The surface this antibody covers, on a DUF1858 domain-containing protein from Fervidobacteriaceae, centers on a short helix bearing charged side chains and a tyrosine. One neighboring loop offers a tryptophan, another a proline and an arginine. The structures and binding effects described here come from a prediction model, so they are plausible estimates rather than measurements.

The target: MSGNVYINENTSFEKIAEYFPYLIQPLLEKGIKVIVCGDVKWGTIGEEIEKMGLKKEDILKELNEIAQKNGGPVRSLKLDL

The starting antibody Fv: VH: QVQLQESGPGLVKPSETLSLTCTVSGFSITKNYWHWVRQAPGKGLEWLGVIRGKDHTSYNTPFTSRLTISVDTSKNQFSLKLSSVTAADTAVYYCARSKLLPLDHWGQGTLVTVSS VL: EIVLTQSPDFQSVTPKEKVTITCRASQSILESLHWYQQKPDQSPKLLIKHADVLVSGIPSRFSGSGSGTDFTLTINSLEAEDAATYYCQQSDNHQWTFGQGTKLEIK

A model of the two together, with the target as the first chain:
């Protein structure tokens, strides 16, 4: 075992949008929208995975691998140039 | 500037319903997250619940049976109703806003006393 | 429920000293931890968001650190106006909770 678990089925879309924005595009490629019509989606990643009939364990594992590769949560103080 | 202002009766009898309104100016209530937080005299802050839009709510677990938060978009207001109050519900009640996660704007607070 | 435990509950401090306040979460909340200042008879004010991001307009003597379960608010050189109660707050899920507060007084 190694690495941190950053994303679990109870992770909210607000948390993904704020701390894990690099997950937004990979999630979209799987058909999961973090942003819907200009608003952050209400609910959790686990609820959406289940709604779409996808395998939670596989998706969460992949999301955590991406998060570990990207160094975990980022912060909003980054300059937008 | 976004401003939040609480209003409602300052005195409520035990077993009755505490009802407060937060009037929001400078920003549309249809965006962001709108919270109620309370503080009993001499005590710490207690988060009560949040509403986004008309129907996305989350309540602090002990309050789920007594608490209702609602929005009136025509008045740019959101409201708190807390039923079956006791002396333990005496507190200063704050409304607050979050863009996403932290509570970045607060009302000035209103004291509600529950007394016979 | 995520419980936040602050330490100390109360501290009497001398101006210009460094002050450290801690907040411990009952489970990992990553960086979803925010700090508020509440001066007597005033509403709380956001100081630090996301564990270590200083809010615009807040003096640079305030800083935050931590991740996971252990978080620290530091006031590098205390000013008299910093006499207040400080709260941590987590936003890891749709159940926001506050720590019990740390009251700072000036000696």
């Amino acid at each position: 075992m190694s690495g941190n678990v950053y994303i679990n089925e109870n992770t909210s879309f607000e948390k993904i949008a704020e701390y894990f924005p690099y997950l937004i595009q990979p999630l979209l490629e799987k058909g999961i929208k973090v942003i819907v019509c200009g608003d952050v989606k209400w609910g959790t990643i686990g609820e959406e995975i289940e709604k779409m009939g996808l395998k939670k364990e596989d998706i969460l594992k992949e999301l955590n691998e991406i998060a570990q590769k990207n160094g975990g949560p980022v912060r909003s103080l980054k300059l937008d140039l | 500037q976004v401003q939040l202002q609480e209003s409602g009766p300052g005195l409520v009898k035990p077993s009755e319903t505490l009802s407060l309104t937060c009037t929001v100016s400078g920003f549309s209530i249809t965006k962001n997250y709108w919270h109620w937080v309370r503080q009993a005299p001499g005590k710490g802050l207690e988060w009560l619940g949040v509403i986004r839009g008309k129907d996305h709510t989350s309540y602090n677990t002990p309050f789920t049976s007594r608490l209702t938060i609602s929005v009136d978009t025509s008045k740019n207001q959101f409201s708190l109703k807390l039923s079956s109050v006791t002396a333990a519900d005496t507190a200063v009640y704050y409304c607050a806003r979050s863009k996403l996660l932290p509570l970045d704007h607060w009302g000035q607070g209103t004291l509600v006393t529950v007394s016979s | 429920e995520i419980v936040l435990t602050q330490s100390p509950d109360f501290q009497s401090v001398t101006p210009k000293e460094k002050v450290t306040i801690t907040c411990r979460a009952s489970q990992s909340i990553l960086e979803s931890l925010h700090w508020y200042q509440q001066k007597p008879d005033q509403s709380p004010k956001l100081l630090i968001k996301h564990a270590d991001v200083l809010v615009s307009g807040i003096p640079s003597r305030f800083s935050g650190s931590g991740s996971g379960t252990d978080f620290t608010l530091t006031i590098n050189s205390l000013e008299a106006e910093d006499a207040a109660t400080y709260y941590c707050q987590q936003s890891d899920n749709h159940q926001w909770t506050f720590g019990q507060g740390t009251k700072l007084e000036i000696k």

Numbering runs sequentially along each chain, without an antibody numbering scheme. Antibody residues are marked heavy or light. Each design is built on the reference, the best design so far, and compared with it.

## Light L30G and H94L

What happens if we combine light L30G with light H94L? Predicted affinity decreases, so the start remains the reference. Glycine gives up the leucine's packing against target K15 and F20. Light L94 touches target S12, but lacks the histidine's hydrogen bond to target E14 and its contact with target W42. Either loss could be responsible.

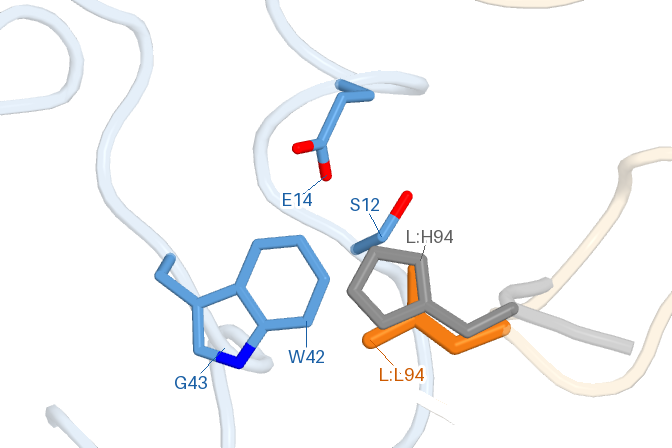
Light H94L, with the old side chain gray, the new one orange, and target S12, E14, W42 and G43 blue. Each close-up shows one of several predicted models, with close polar atoms joined by dashes; a bond that most other predictions lack is treated as absent in the text.

## Heavy K31H and L101Y

How about heavy K31H with heavy L101Y? The pair is expected to hurt and is dropped. Heavy position 31 only grazes target D39 either way. The tyrosine lies against target E14 instead of target E18 and Y19, while light H50 loses its packing with target E18. That suggests disturbed helix contacts, though neither edit is tested alone.

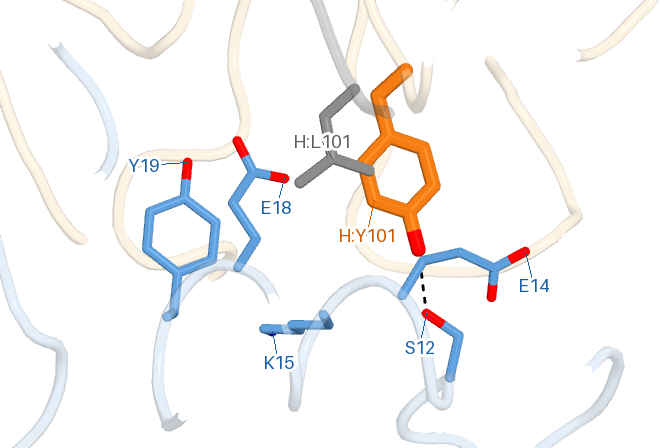
Heavy L101Y beside target E14, E18 and Y19.

## Heavy K99E

What does a charge reversal, heavy K99E, do? It is predicted to boost binding, and this design becomes the reference. Neither side chain holds a steady target contact. Elsewhere, light H94 gains target G43 and heavy L101 loses target E18 and Y19, which hardly explains the gain. Longer-range electrostatics may contribute.

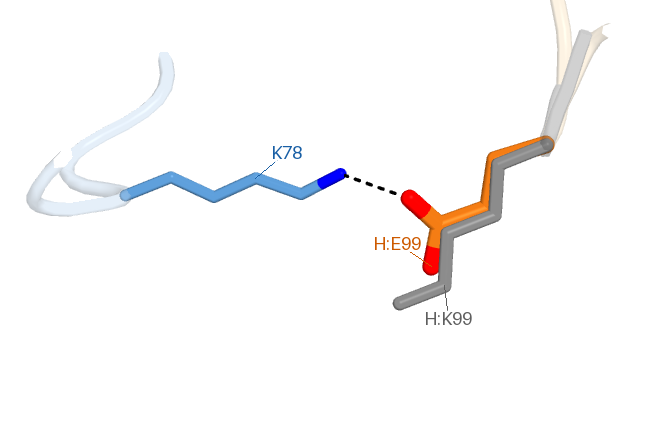
Heavy K99E shown with target K78.

## Heavy L100W

How does the larger side chain of heavy L100W fare? It is computed to be unfavorable, and leucine stays. In the reference, leucine rests on target E18, whereas tryptophan also reaches target A17 and V40. The added contact does not account for the result; perhaps the bulky ring fits awkwardly.

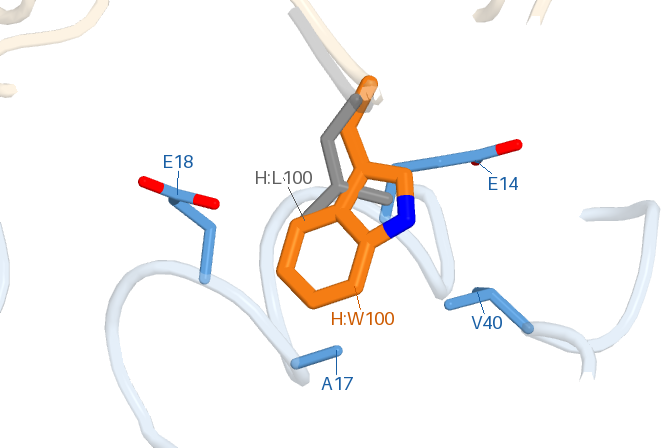
Heavy L100W among target E14, A17, E18 and V40.

## Heavy R52W and light K49N

Suppose we pair heavy R52W with light K49N? Predicted affinity decreases sharply, and neither edit is kept. The arginine hydrogen-bonds to the backbone of target V40 and lies against target W42, while light K49, in the framework, merely brushes target K78 and D80. The edited antibody cannot be placed reliably, so its contacts are unknown.

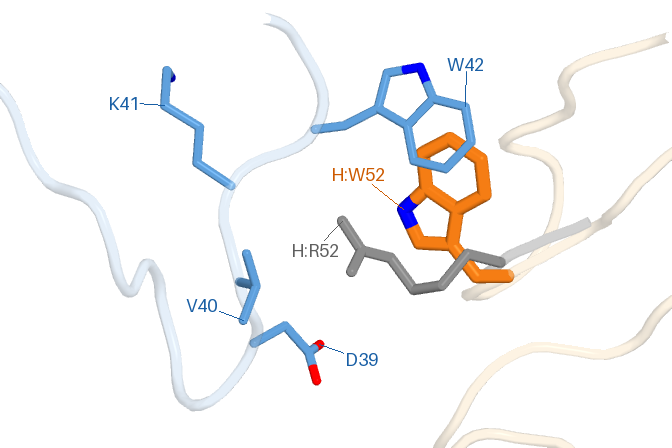
Heavy R52W, laid onto the reference pose, near target V40 and W42.

## Heavy H56F and light H50Y

Can other rings replace histidine, as in heavy H56F with light H50Y? This is predicted to be strongly deleterious, and the reference stands. Heavy H56 contacts target W42, and light H50 hydrogen-bonds to target E18 and Y19. Tyrosine might not reproduce that geometry, but without a trustworthy pose or separate edits we cannot assign the blame.

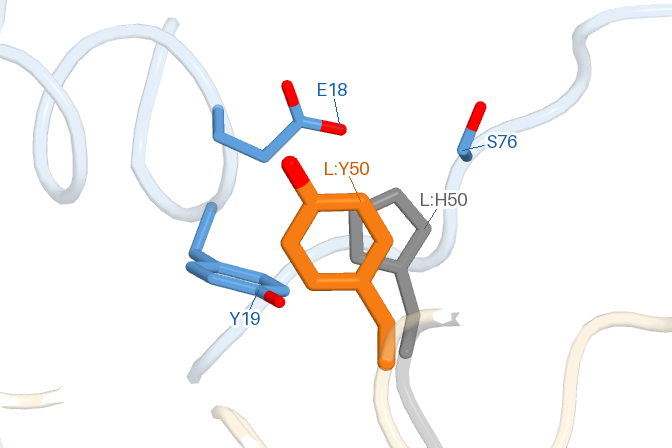
Light H50Y, overlaid on the reference pose, with target E18, Y19 and S76.

## Light H94Y

What would you expect from light H94Y? It is predicted to be neutral and is not carried forward. Tyrosine preserves the hydrogen bond to target E14 and the packing with target W42 and G43. It adds packing against target S12 and E14 and a hydrogen bond to the backbone of target G43, yet these bring no clear advantage.

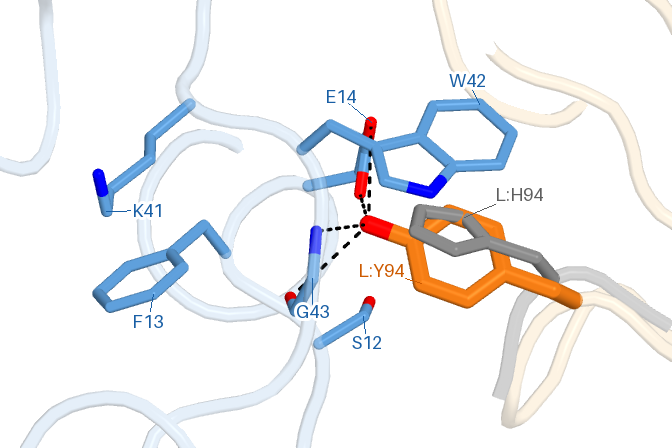
Light H94Y with target S12, E14, W42 and G43.

## Light E31W

What if light E31W trades a charge for an aromatic ring? Predicted affinity increases, giving us a new reference. The glutamate touches target P73 and forms a salt bridge with target R75; tryptophan gives up the bridge and spreads across target Y19, P73 and R75. Nonpolar packing plausibly suits this patch, although the pose also shifts, bringing light L30 against target K15, Y19 and P73.

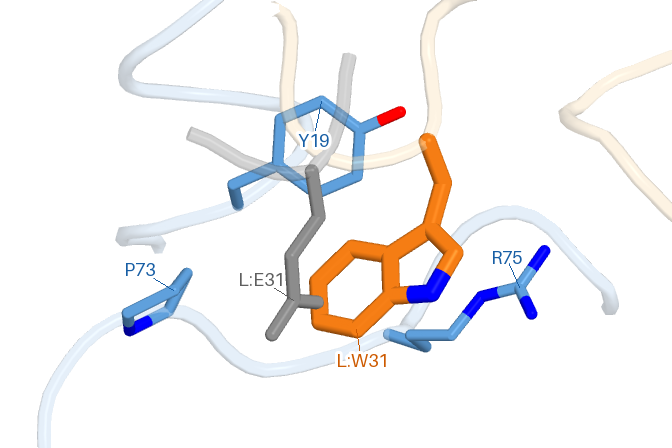
Light E31W beside target Y19, P73 and R75.

## Light D92T

Does removing a charge through light D92T matter? It is predicted to diminish binding greatly, so aspartate stays. Threonine hydrogen-bonds to target K15, but the aspartate's salt bridge and packing with that lysine are gone. A neutral polar group seems a poor substitute for a negative charge here.

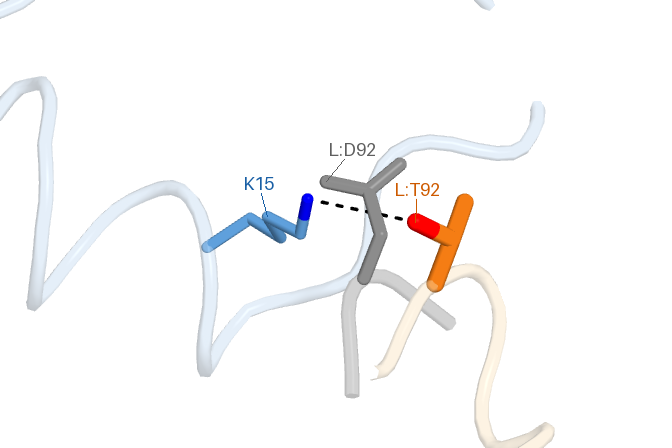
Light D92T next to target K15.

## Light H94Y with light W31 present

Does light H94Y behave differently now that the reference carries light W31? Predicted affinity is again about unchanged, and histidine stays. Tyrosine retains target W42, reaches target S12 and bonds to the backbone of target G43, but this time loses the hydrogen bond to target E14. The gains and losses may cancel.

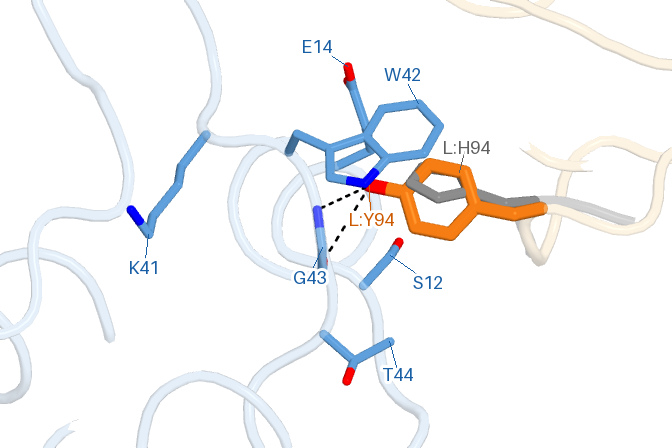
Light H94Y amid target S12, E14, W42, G43 and T44.

## Light W31K

And a positive charge, through light W31K? The edit is expected to hurt, and tryptophan is retained. Lysine only skims target Y19, abandoning target P73 and R75 as the pose shifts. Lost packing is a likely cause, and repulsion from target R75 may add to it.

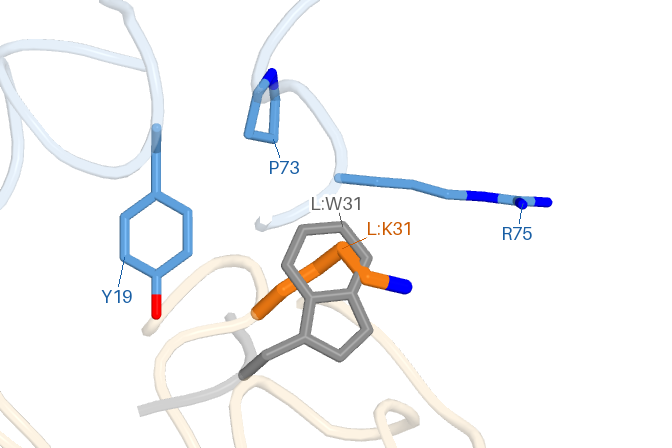
Light W31K with target Y19, P73 and R75.

## Heavy R52I

Can a hydrophobic side chain stand in for arginine, as in heavy R52I? The change is computed to be highly unfavorable and is discarded. Isoleucine still meets target W42 but cannot donate the hydrogen bond to the backbone of target V40. Packing alone appears insufficient.

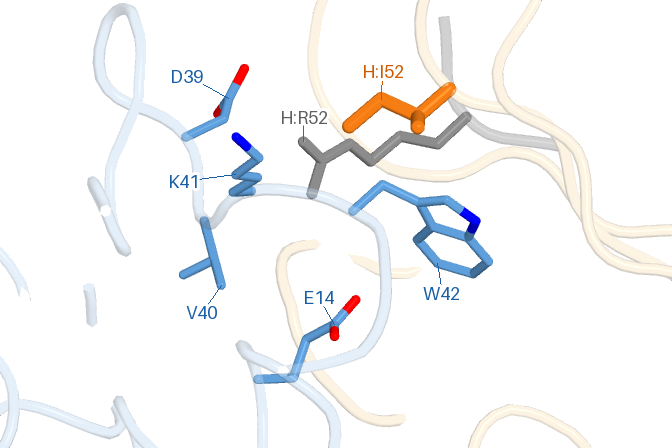
Heavy R52I near target V40 and W42.

## Heavy R52G

What if heavy R52G removes that side chain altogether? Predicted affinity decreases steeply, leaving the reference unchanged. The arginine's contacts with target V40 and W42 vanish, and the pose shifts. Heavy Y33 now hydrogen-bonds to the backbone of those residues but lets go of target E14, apparently a poor exchange.

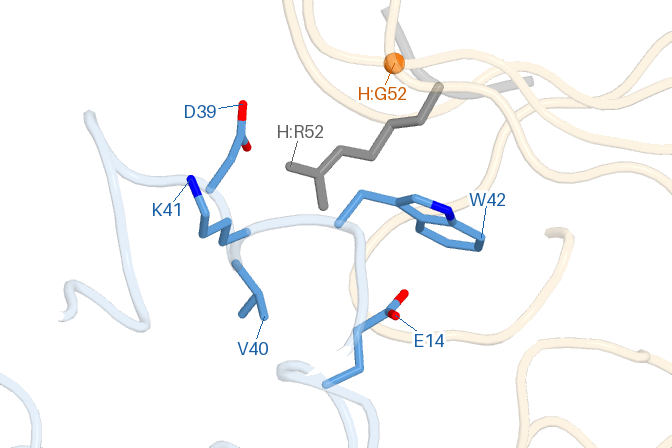
Heavy R52G with target E14, V40 and W42.

## Heavy R52S

Would the small polar group of heavy R52S serve? This too is predicted to be strongly deleterious, so arginine stays. Serine makes no lasting target contact, and heavy Y33 again leaves target E14 for the backbone of target V40. Together, these substitutions suggest that the position needs both arginine's reach and its hydrogen-bonding tip.

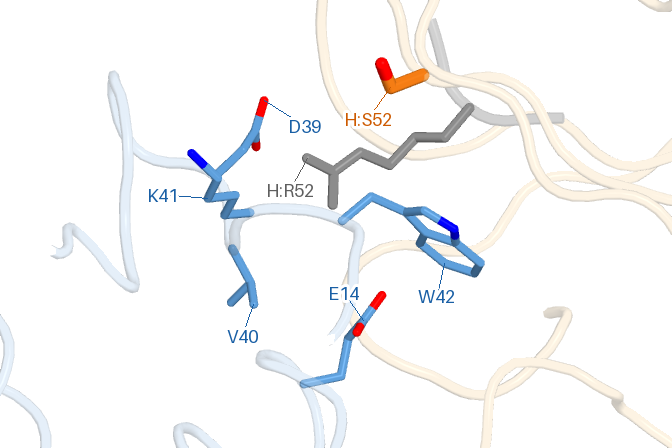
Heavy R52S beside target E14, V40 and W42.

## Light W31I and H94Y

What comes of combining light W31I with light H94Y? The pair is predicted to be beneficial, and both edits are kept. Like tryptophan, isoleucine covers target Y19, P73 and R75. In a shifted pose, the tyrosine retains the histidine's hydrogen bond to target E14 and adds one to the backbone of target G43. Heavy L100 regains target E18, and heavy L101 regains target Y19. Since light H94Y alone is computed to be neutral, the gain presumably comes from the isoleucine or from the combination.

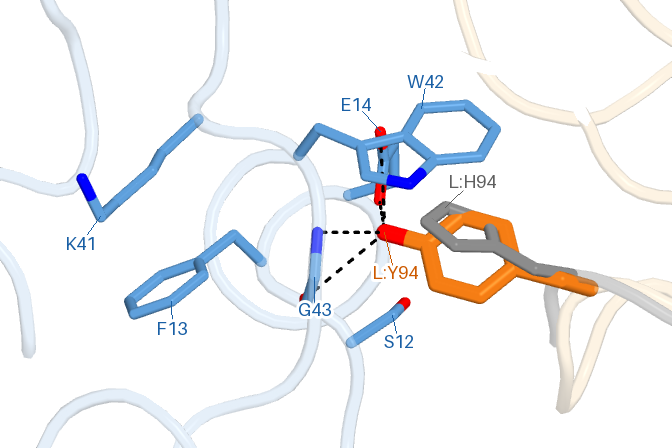
Light H94Y in the paired design, with target S12, E14, W42 and G43.

## What this target wants

The best design overall carries heavy K99E, light E31I and light H94Y. It is predicted to bind far better than the start, and its interface is modelled with confidence.

Its sequences: VH: QVQLQESGPGLVKPSETLSLTCTVSGFSITKNYWHWVRQAPGKGLEWLGVIRGKDHTSYNTPFTSRLTISVDTSKNQFSLKLSSVTAADTAVYYCARSELLPLDHWGQGTLVTVSS VL: EIVLTQSPDFQSVTPKEKVTITCRASQSILISLHWYQQKPDQSPKLLIKHADVLVSGIPSRFSGSGSGTDFTLTINSLEAEDAATYYCQQSDNYQWTFGQGTKLEIK

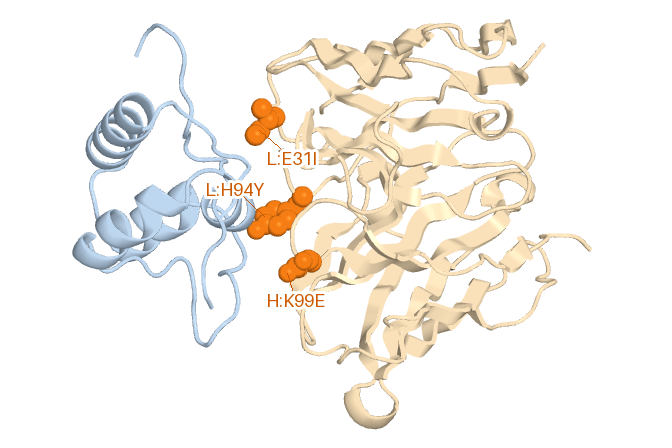
The whole final complex, with the target pale blue, the antibody pale orange, and side chains that differ from the start as orange spheres.

The predictions most clearly favor specific polar partners: arginine at heavy 52, reaching the backbone of target V40 while lying against target W42, and aspartate at light 92, paired with target K15. They favor a hydrophobic side chain at light 31 for target Y19, P73 and R75, and a hydrogen-bonding ring, histidine or tyrosine, at light 94 near target E14 and W42. Glutamate is preferred over lysine at heavy 99, despite making no steady contact.

Along the helix, the favored design keeps heavy Y33 bonded to target E14, light H50 bonded to target E18 and Y19, and leucines at heavy 100 and 101. The predictions argue against replacing heavy R52, neutralizing light D92, putting lysine at light 31 or placing tryptophan at heavy 100. Keeping light L30, light H50, heavy H56 and heavy L101 also looks prudent, though that evidence comes only from paired edits.